Student: Which two chains are we starting from?

Tutor: The target is a phage transcriptional activator of the RinA family, from Bacillota, and the chain shown may be only one domain of it.
Target: MNYYKATEKFLYNYKFLKISIENMETELKELEPVGATAINYENEKTGITYKINKTVENEALHIISQKEILKNRIEKTKRLVNRIEKALETLNDSERKIIEKRYFETKQWFEIAYEAKYSEFWCREIKNRAINKLAVALFGVEAIEVEPVAK
The binder is a 71-residue minibinder.
Starting binder: MSEEDETEEERKEREIRRLKAIMYILDDAIDALEDYLRGDPTPEERKLIKKAIKELFKMGDEVTKMIEALE

Predicted complex (target, then binder):
């Protein structure tokens, strides 16, 4: 697995993941049973009343299932966002700024260098160091690169 | 409308935009070459690509100086 590229993908998608959570939370709040909440169980069981109550019960069960599926997706997405945010805490100020400008603000390297008052080479070296740190924080020991011995 | 009707500021803005476009191309090329280096290049490929990246940085420095001269 290319952990460097995987880390870049997580960073590029971070803002979209956060928006996705907001959208799913809104969808969850808008999920309402179309209920015959006033349908009385006090009425005698007739064929028509029984069919109506069963339809309402099935709809309620479907909505409960939809809510549970959506809650699980929200929680999984939140856990991923939290992993990314915790990984970002391993970065120093320069590393954090370069990562934010490149991956969250999608700026080009010449713009980043101008704003940071660094050479493009140095900005890219900071980025490479940051990505390697984030890869280990996100994926663990398998992401540790034993290379390179500088030449 | 011809280039002869252009103000000095409009001409400088157009030239700066063209130079920035070149910087985007150089940056994309460096990104791609660095990605190739992260794969498993042969020793000959590694030497060639590292040399190419160094030259691309030099070209970027030259383009940056040209932009600064216009600003």
């Amino acid at each position: 697995m290319n952990y460097y590229k995987a880390t870049e993908k997580f960073l590029y998608n971070y803002k979209f993941l956060k928006i996705s959570i907001e959208n799913m939370e809104t969808e969850l709040k808008e999920l309402e049973p179309v209920g015959a909440t006033a349908i009385n169980y006090e009425n005698e069981k007739t064929g028509i009343t029984y069919k109506i109550n069963k339809t309402v019960e099935n709809e309620a069960l479907h909505i409960i299932s939809q809510k549970e599926i959506l809650k699980n997706r929200i929680e999984k997405t939140k856990r991923l966002v939290n992993r990314i945010e915790k990984a970002l805490e391993t970065l120093n100020d320069s590393e954090r700024k370069i990562i934010e400008k490149r991956y969250f603000e999608t700026k080009q390297w010449f713009e980043i260098a101008y704003e940071a008052k660094y050479s493009e080479f140095w900005c890219r070296e900071i980025k490479n160091r940051a990505i390697n740190k984030l890869a280990v924080a996100l994926f663990g020991v398998e992401a540790i690169e034993v290379e390179p011995v500088a030449k | 409308m011809s280039e002869e009707d252009e103000t000095e500021e409009e001409r400088k803005e157009r030239e700066i935009r063209r130079l920035k476009a070149i910087m985007y191309i150089l940056d994309d090329a460096i990104d791609a070459l660095e990605d190739y280096l992260r794969g498993d290049p042969t020793p000959e490929e590694r030497k060639l690509i590292k040399k190419a990246i160094k030259e691309l940085f030099k070209m970027g420095d030259e383009v940056t100086k040209m932009i600064e001269a216009l600003e």

Student: Where do they meet?

Tutor: Mostly along the binder's helix 1, with F57 reaching in from helix 2. The binder's K20 and M23 lie on the target's F110, and Y24 lies on Q108. D27 and D31 face target residues R102, W109 and R124. Further along, E34 pairs with R124 and K127, D35 with K5, and R38 meets Y4 and N128. Every structure and every binding outcome here is computed; none has been measured.

Student: After K20D+M23D+Y24I+D31G, how well does this binder bind?

Tutor: Probably far less well than before, so the working design stays as it is. The model finds no dependable placement for this variant, so its new contacts can't be read. What is at stake is the contact of K20 and M23 with F110, of Y24 with Q108, and D31's salt bridges to R102 and R124. A likely factor is that two aspartates put charge against F110, an aromatic residue that offers them no partner.

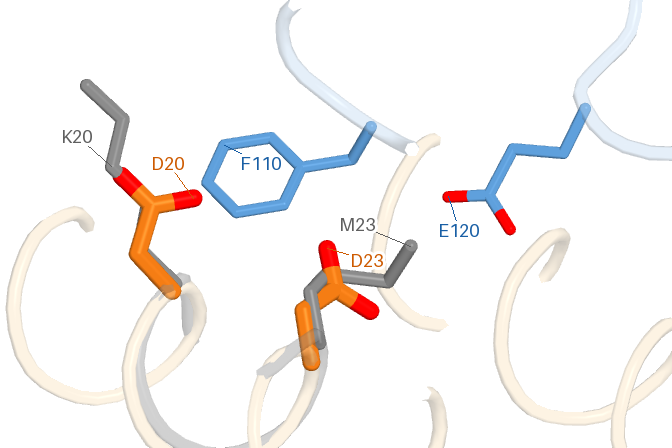
Close-up of K20D and M23D laid onto the earlier design's pose, with the old side chains gray, the new ones orange, and target residues F110 and E120 blue. Here and below, any dashes link polar atoms that lie close in one sampled model; the discussion ignores those that don't recur across predictions.

Student: Tag the K20S+M23I+D27S+R38K variant: better, worse or tie?

Tutor: Worse, and by a large predicted margin; it is set aside. Again no trustworthy pose comes out. In the working design, D27 is the busiest residue: its side chain hydrogen-bonds to the backbone of W109 and F110 and forms a salt bridge with R124. Serine is polar but uncharged, so the loss of that salt bridge may well contribute.

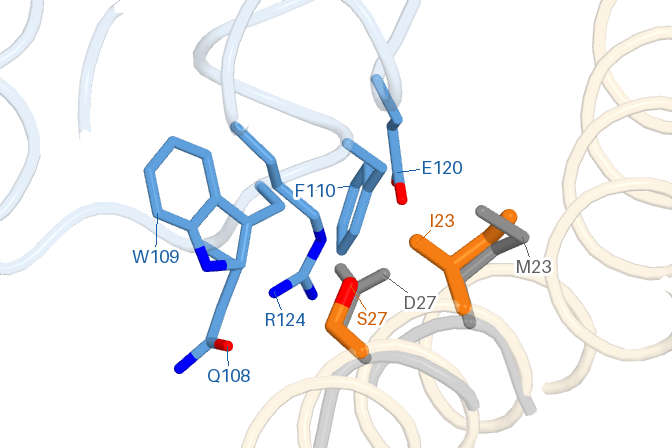
Close-up of M23I and D27S laid onto the earlier design's pose, near target residues Q108, W109, F110, E120 and R124.

Student: Does M23Y+D27N+D28H+E34P weaken the interaction between the binder and the target?

Tutor: Yes, it is predicted to weaken it greatly, and the mutations are dropped. The binding pose is not resolved with any certainty. D28 only grazes Q108, but E34 holds R124 and K127 by salt bridges from the middle of helix 1. Proline cannot form those, and it tends to disrupt a helix, which is a plausible part of the trouble.

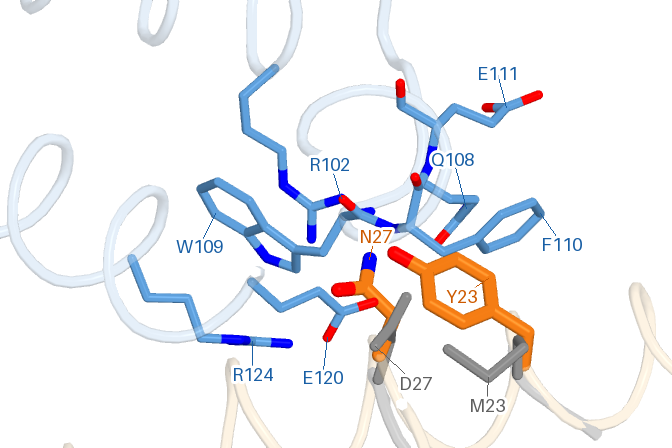
Close-up of M23Y and D27N laid onto the earlier design's pose, with R102, Q108, W109, F110, E111, E120 and R124 of the target.

Student: How does the K20M+M23A+E34D+R38I variant stack up against the working design?

Tutor: Behind it, according to the prediction, though not as far behind as the earlier variants. The working design is kept. This time the contacts can be read, in a shifted pose. A23 still lies on F110, while M20 hardly reaches it. D34 keeps R124 but loses K127. I38 rests on Y4 and K5, without R38's hydrogen bonds to Y4 and N128. Isoleucine's side chain cannot hydrogen-bond, which may explain part of the drop.

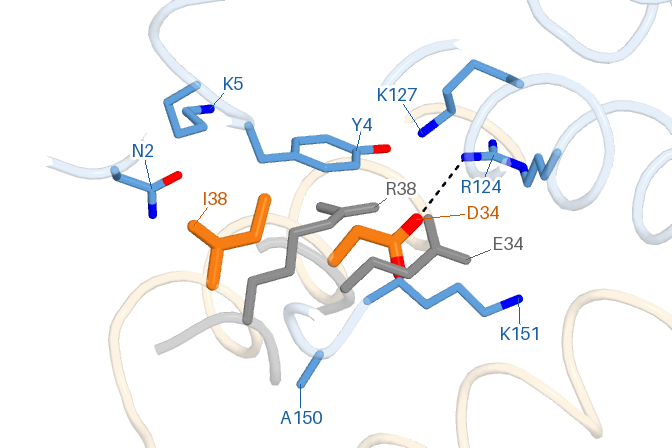
Close-up of E34D and R38I, with target residues N2, Y4, K5, R124, K127, A150 and K151.

Student: Can Y24F+D35K+F57M be regarded as beneficial for engagement of the target?

Tutor: No, it is predicted to be strongly detrimental, and it is not carried forward. No reliable pose emerges. D35, near the end of helix 1, forms a salt bridge with the target's K5. Lysine there would set positive against positive, a probable handicap, though the changes at Y24 and F57 came with it.

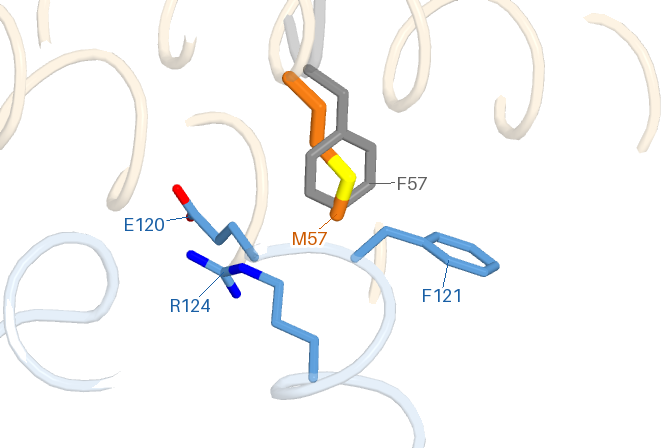
Close-up of F57M, beside target residues E120, F121 and R124.

Student: How would you describe the impact of Y24R+D35L+M66L on binding?

Tutor: Negative, most likely, and large; the working design is unchanged. The variant's placement is too uncertain to read. M66 has no steady contact with the target to begin with, so attention falls on Y24, beside Q108, and D35, paired with K5. Trading an aromatic ring for a long charged chain at 24 may fit poorly, but nothing here separates it from D35L.

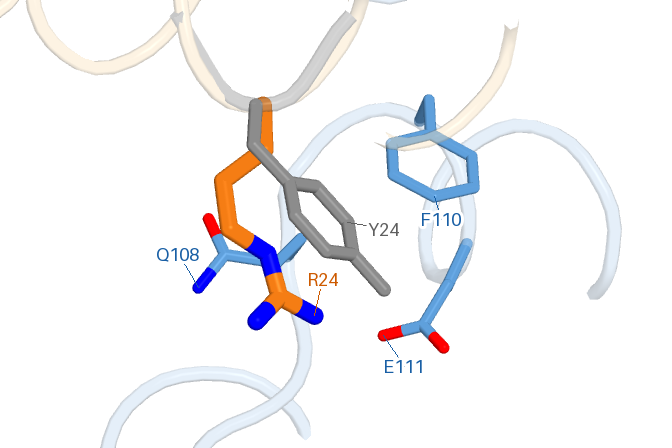
Close-up of Y24R laid onto the earlier design's pose, near Q108, F110 and E111 of the target.

Student: After D27A+D28E+R38K+F57Y, how well does this binder bind?

Tutor: Probably far less well than before, so none of the four is kept. The model cannot settle how this variant docks. R38K keeps the positive charge near Y4 and N128, and F57Y keeps a ring near E120, F121 and R124. D27A is the more drastic change: alanine has neither the charge for R124 nor a side chain able to hydrogen-bond with the backbone of W109 and F110. That is a reasonable suspect, not a proven one.

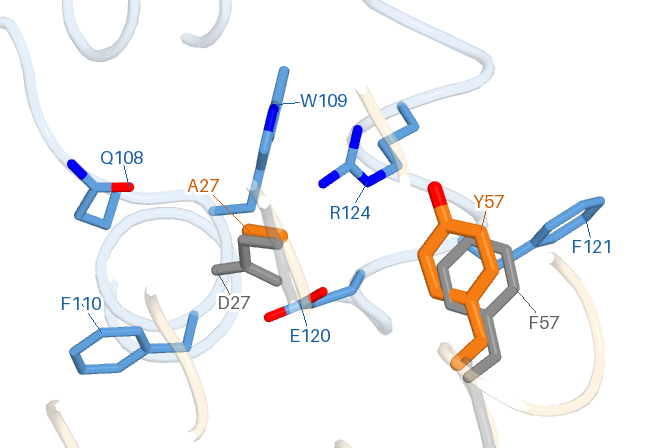
Close-up of D27A and F57Y laid onto the earlier design's pose, with target residues Q108, W109, F110, E120, F121 and R124.

Student: Tag the I30E+E34Y+D35W+F57M variant: better, worse or tie?

Tutor: Worse, with a large predicted loss, and the working design carries on. No firm pose is available. I30 lies on R124, E34 pairs with R124 and K127, and D35 pairs with K5. Swapping both of those acids for uncharged aromatics gives up their salt bridges to basic residues, which probably hurts.

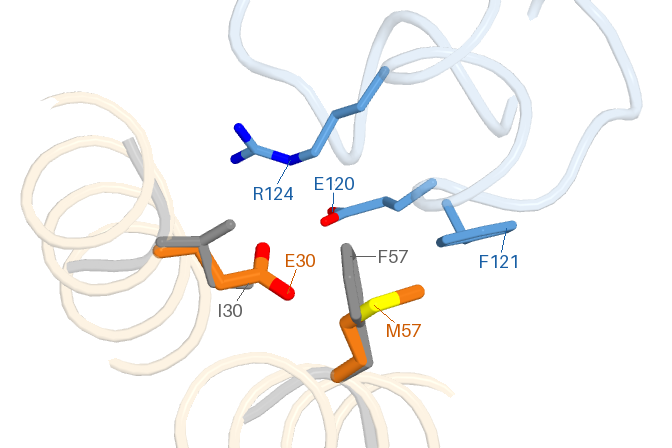
Close-up of I30E and F57M laid onto the earlier design's pose, near target residues E120, F121 and R124.

Student: Does M23K+D27N+D31W weaken the interaction?

Tutor: Yes, the predicted weakening is severe, and the variant is discarded. Its contacts are not defined well enough to trust. D31 forms salt bridges with R102 and R124 and a hydrogen bond with W109, one helical turn along from D27. Asparagine and tryptophan carry no charge, so neither can replace an aspartate's salt bridges to arginine. That is the likeliest chemical reason, with M23K as a further unknown.

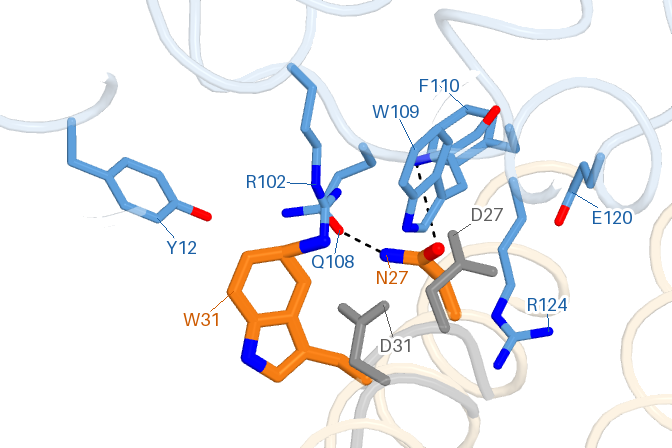
Close-up of D27N and D31W, with target residues Y12, R102, Q108, W109, F110, E120 and R124.

Student: How does the M23I+D27N+R38S variant stack up against the working design?

Tutor: Far behind it, by prediction, so nothing changes. The docking is once more unresolved. M23I stays hydrophobic opposite F110, whereas D27N and R38S both remove charge. Serine is also much shorter than arginine and may not reach Y4 and N128 as R38 does. The three mutations cannot be told apart.

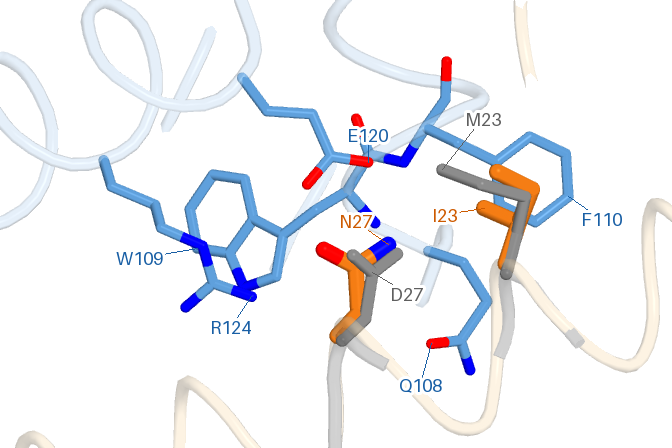
Close-up of M23I and D27N laid onto the earlier design's pose, near Q108, W109, F110, E120 and R124 of the target.

Student: Can D27E+R38Q+F57W be regarded as beneficial? Glutamate at least keeps the charge.

Tutor: No, it is predicted to be highly detrimental, and the working design stands. With no dependable pose, the cause stays open. Glutamate is longer than aspartate, so it may not fit the close set of contacts D27 makes with W109, F110 and R124. Keeping the charge is evidently not enough to rescue this combination, which also alters R38 and F57.

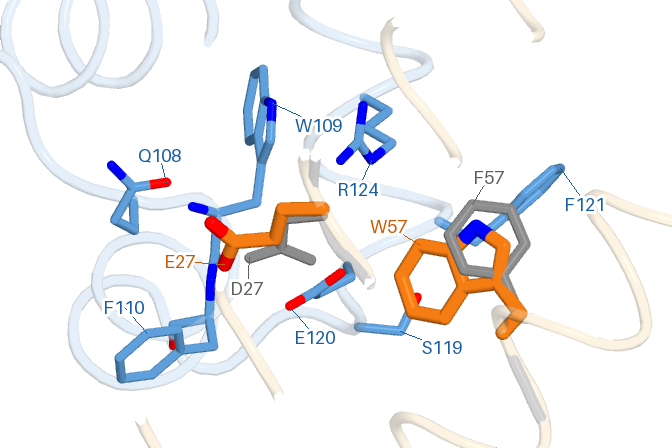
Close-up of D27E and F57W laid onto the earlier design's pose, with target residues Q108, W109, F110, S119, E120, F121 and R124.

Student: How would you describe the impact of M23I+Y24D+D35N on binding?

Tutor: Negative, most likely, and large, so the variant goes no further. The model is unsure where the binder sits. Y24D replaces a big aromatic lying on Q108 with a small charged residue, perhaps a poor exchange. D35N also gives up the charge that pairs with K5, and the share of each is unknown.

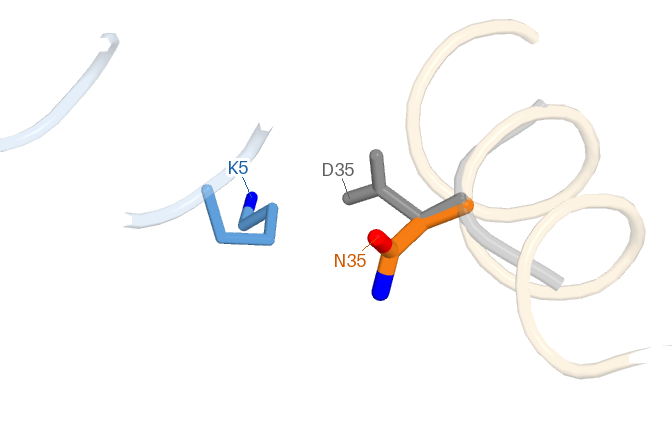
Close-up of D35N laid onto the earlier design's pose, facing the target's K5.

Student: After E15K+D35L+R38K, how well does this binder bind?

Tutor: Probably far less well than before, and the working design is retained. The pose can't be relied on. E15 has no steady contact with the target, and R38K preserves charge near Y4 and N128. D35L puts a greasy side chain where an acid had paired with K5, a plausible weakness, but the contacts don't settle the matter.

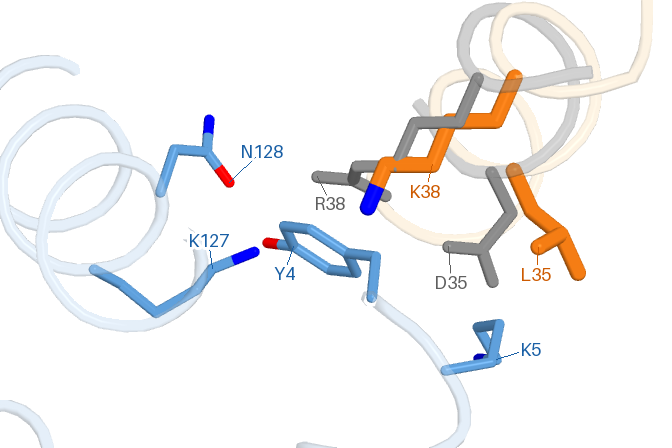
Close-up of D35L and R38K laid onto the earlier design's pose, with target residues Y4, K5, K127 and N128.

Student: Tag the D35S+G39D+T64M variant: better, worse or tie?

Tutor: Better, by prediction, and all three mutations enter the working design. S35 only skims K5, so the old salt bridge is gone. D39, in the loop after helix 1, has no steady target contact, and neither did G39. On helix 2, T64 touched nothing, while M64 now lies against F110. Added hydrophobic contact there may outweigh the lost salt bridge, though the mutations were not tested apart.

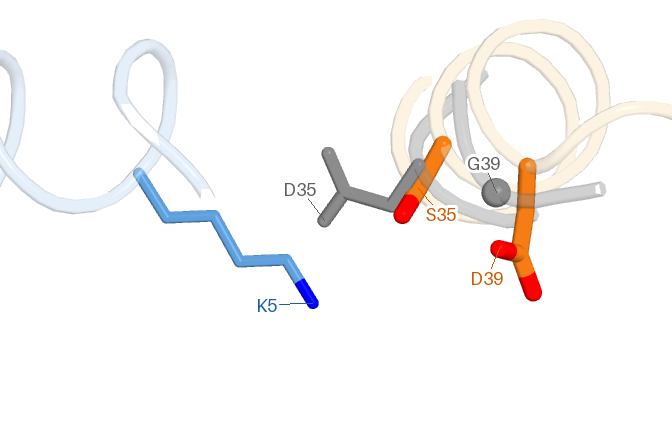
Close-up of D35S and G39D, near the target's K5.

Student: Does I30E+S35Q+F57R+M64R weaken the interaction?

Tutor: Yes, the prediction is a severe weakening, so the working design keeps S35 and M64. No clear pose is recovered. I30 lies on R124, F57 on E120, F121 and R124, and M64 on F110. All three are hydrophobic, and all three become charged, which probably spoils those greasy contacts.

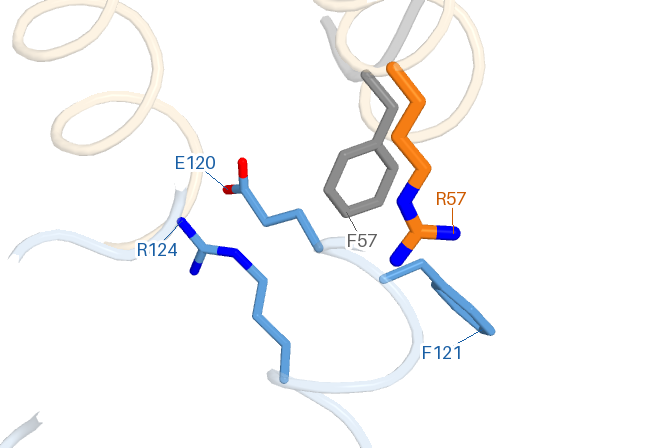
Close-up of F57R laid onto the earlier design's pose, beside target residues E120, F121 and R124.

Student: How does the Y24R+R38K+E55V+F57N variant stack up against the working design?

Tutor: Far behind it, the model predicts, and it is rejected. Here the contacts are visible, in a shifted pose. K38 stays on Y4 and its backbone gains a hydrogen bond to N2. R24 keeps Q108 but loses F110, and N57 just brushes F121, where F57 had covered E120, F121 and R124. E55V touches nothing before or after. Asparagine is small and polar, so it likely makes a poor stand-in for phenylalanine.

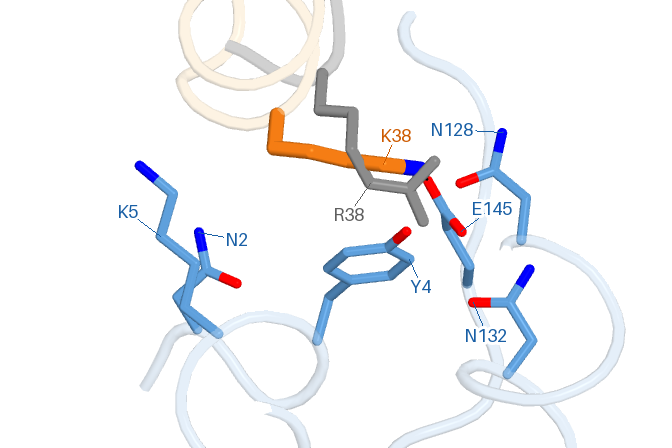
Close-up of R38K, with target residues N2, Y4, K5, N128, N132 and E145.

Student: Can K20E+D27T+D31N+E34D be regarded as beneficial?

Tutor: No, it is predicted to be very detrimental, and the working design is untouched. The placement is again unreliable. D27 and D31 both form salt bridges with R124, and D31 also reaches R102. Threonine and asparagine are uncharged, so those links cannot survive, a likely part of the loss.

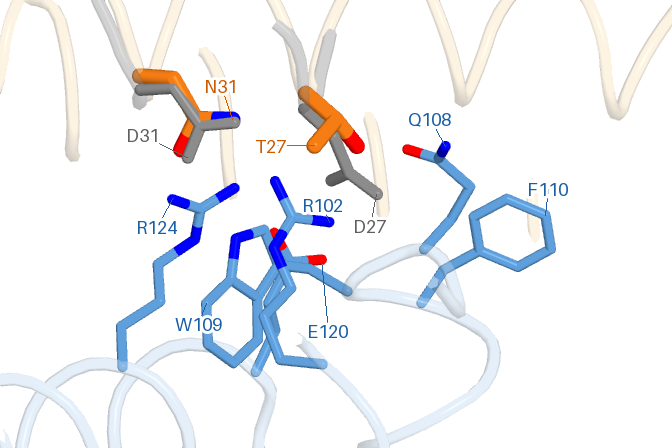
Close-up of D27T and D31N laid onto the earlier design's pose, near R102, Q108, W109, F110, E120 and R124 of the target.

Student: How would you describe the impact of M23L+Y24V+R46F+F57L on binding?

Tutor: Positive, most likely, and the four mutations are carried forward. L23 stays on F110. V24 keeps Q108 but gives up F110, and L57 keeps E120 and F121 but gives up R124. The new contact comes from helix 2: R46 touched nothing, while F46 lies on the target's P148. That extra hydrophobic contact may help, though no single mutation can be credited.

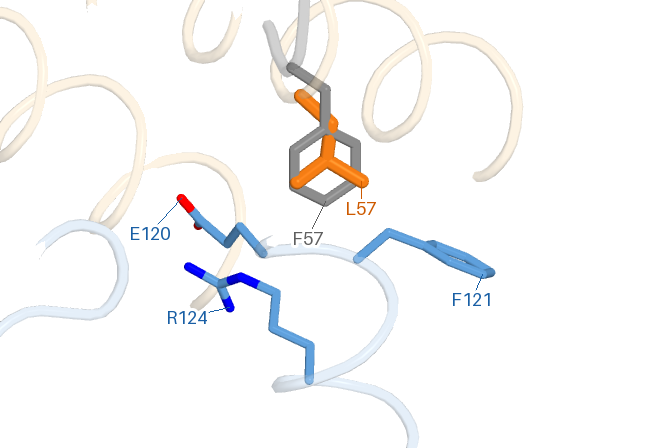
Close-up of F57L, with target residues E120, F121 and R124.

Student: After E15Q+Y36R+R38H, how well does this binder bind?

Tutor: Probably better than before, so this becomes the working design. Positions 15 and 36 make no steady target contact before or after. R38 had hydrogen bonds to Y4 and N128; H38 stays on Y4, adds contact and a hydrogen bond with E145, and its backbone hydrogen-bonds to N2. Elsewhere, S35 now hydrogen-bonds to K5, D39 forms a salt bridge with K5, and P43 meets P148. Histidine also takes away a positive charge that sat near K127, which may ease some repulsion.

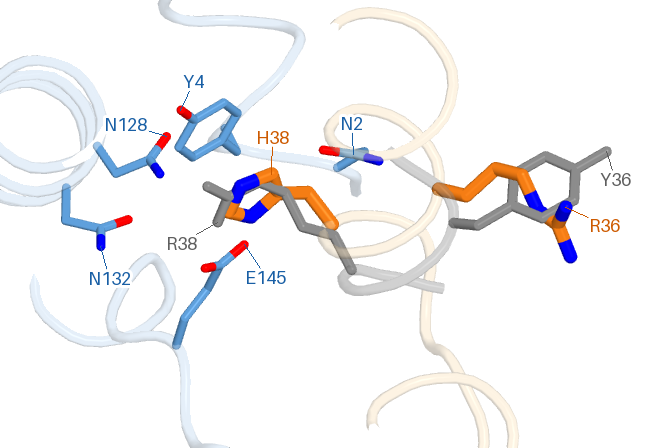
Close-up of Y36R and R38H, with target residues N2, Y4, N128, N132 and E145.

Student: So which design is the overall best?

Tutor: This last one, predicted to bind far better than the starting design.
Final binder: MSEEDETEEERKERQIRRLKAILVILDDAIDALESRLHDDPTPEEFKLIKKAIKELLKMGDEVMKMIEALE

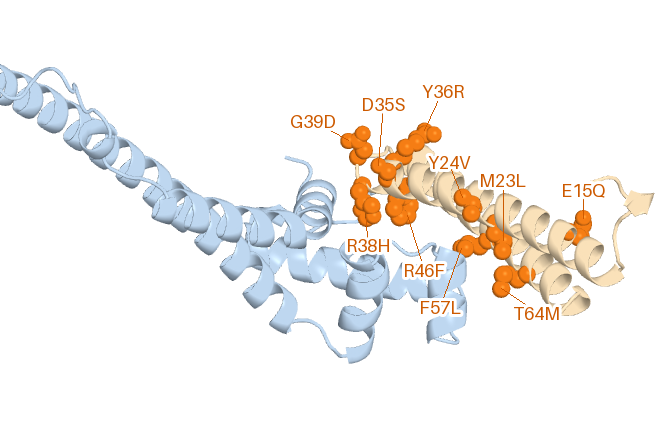
The whole final complex, with the target pale blue, the binder pale orange, and the side chains that differ from the start shown as orange spheres.

Student: What does this target want from a binder?

Tutor: The predictions favor an acidic stripe on helix 1. D27, D31 and E34 face R102, R124 and K127, and every variant that changes any of them comes out worse. Even the conservative swaps D27E and E34D appear only in losing variants, though always with other mutations.

Around that stripe, they favor hydrophobic side chains. Leucine at 23 suits F110, I30 lies on R124, and leucine at 57 covers E120 and F121. Charged residues at 23, 30 or 57 occur only in losing variants. Valine is accepted at 24, while arginine and aspartate there are not favored in the combinations tried. K20 also stays on F110, and none of its replacements appears in an improved variant.

At the far end, K5 seems well served by S35 with D39, so an acid at 35 is not essential; lysine, leucine and tryptophan there appear only in losing variants. H38 suits Y4 and E145, and F46 with P43 covers P148.

Student: And what should I avoid?

Tutor: The predictions speak against removing the acids that face the target's arginines, and against putting charge or small polar groups where the binder needs grease. Since the mutations always came in groups, treat each position's lesson as a strong hint, not an isolated result.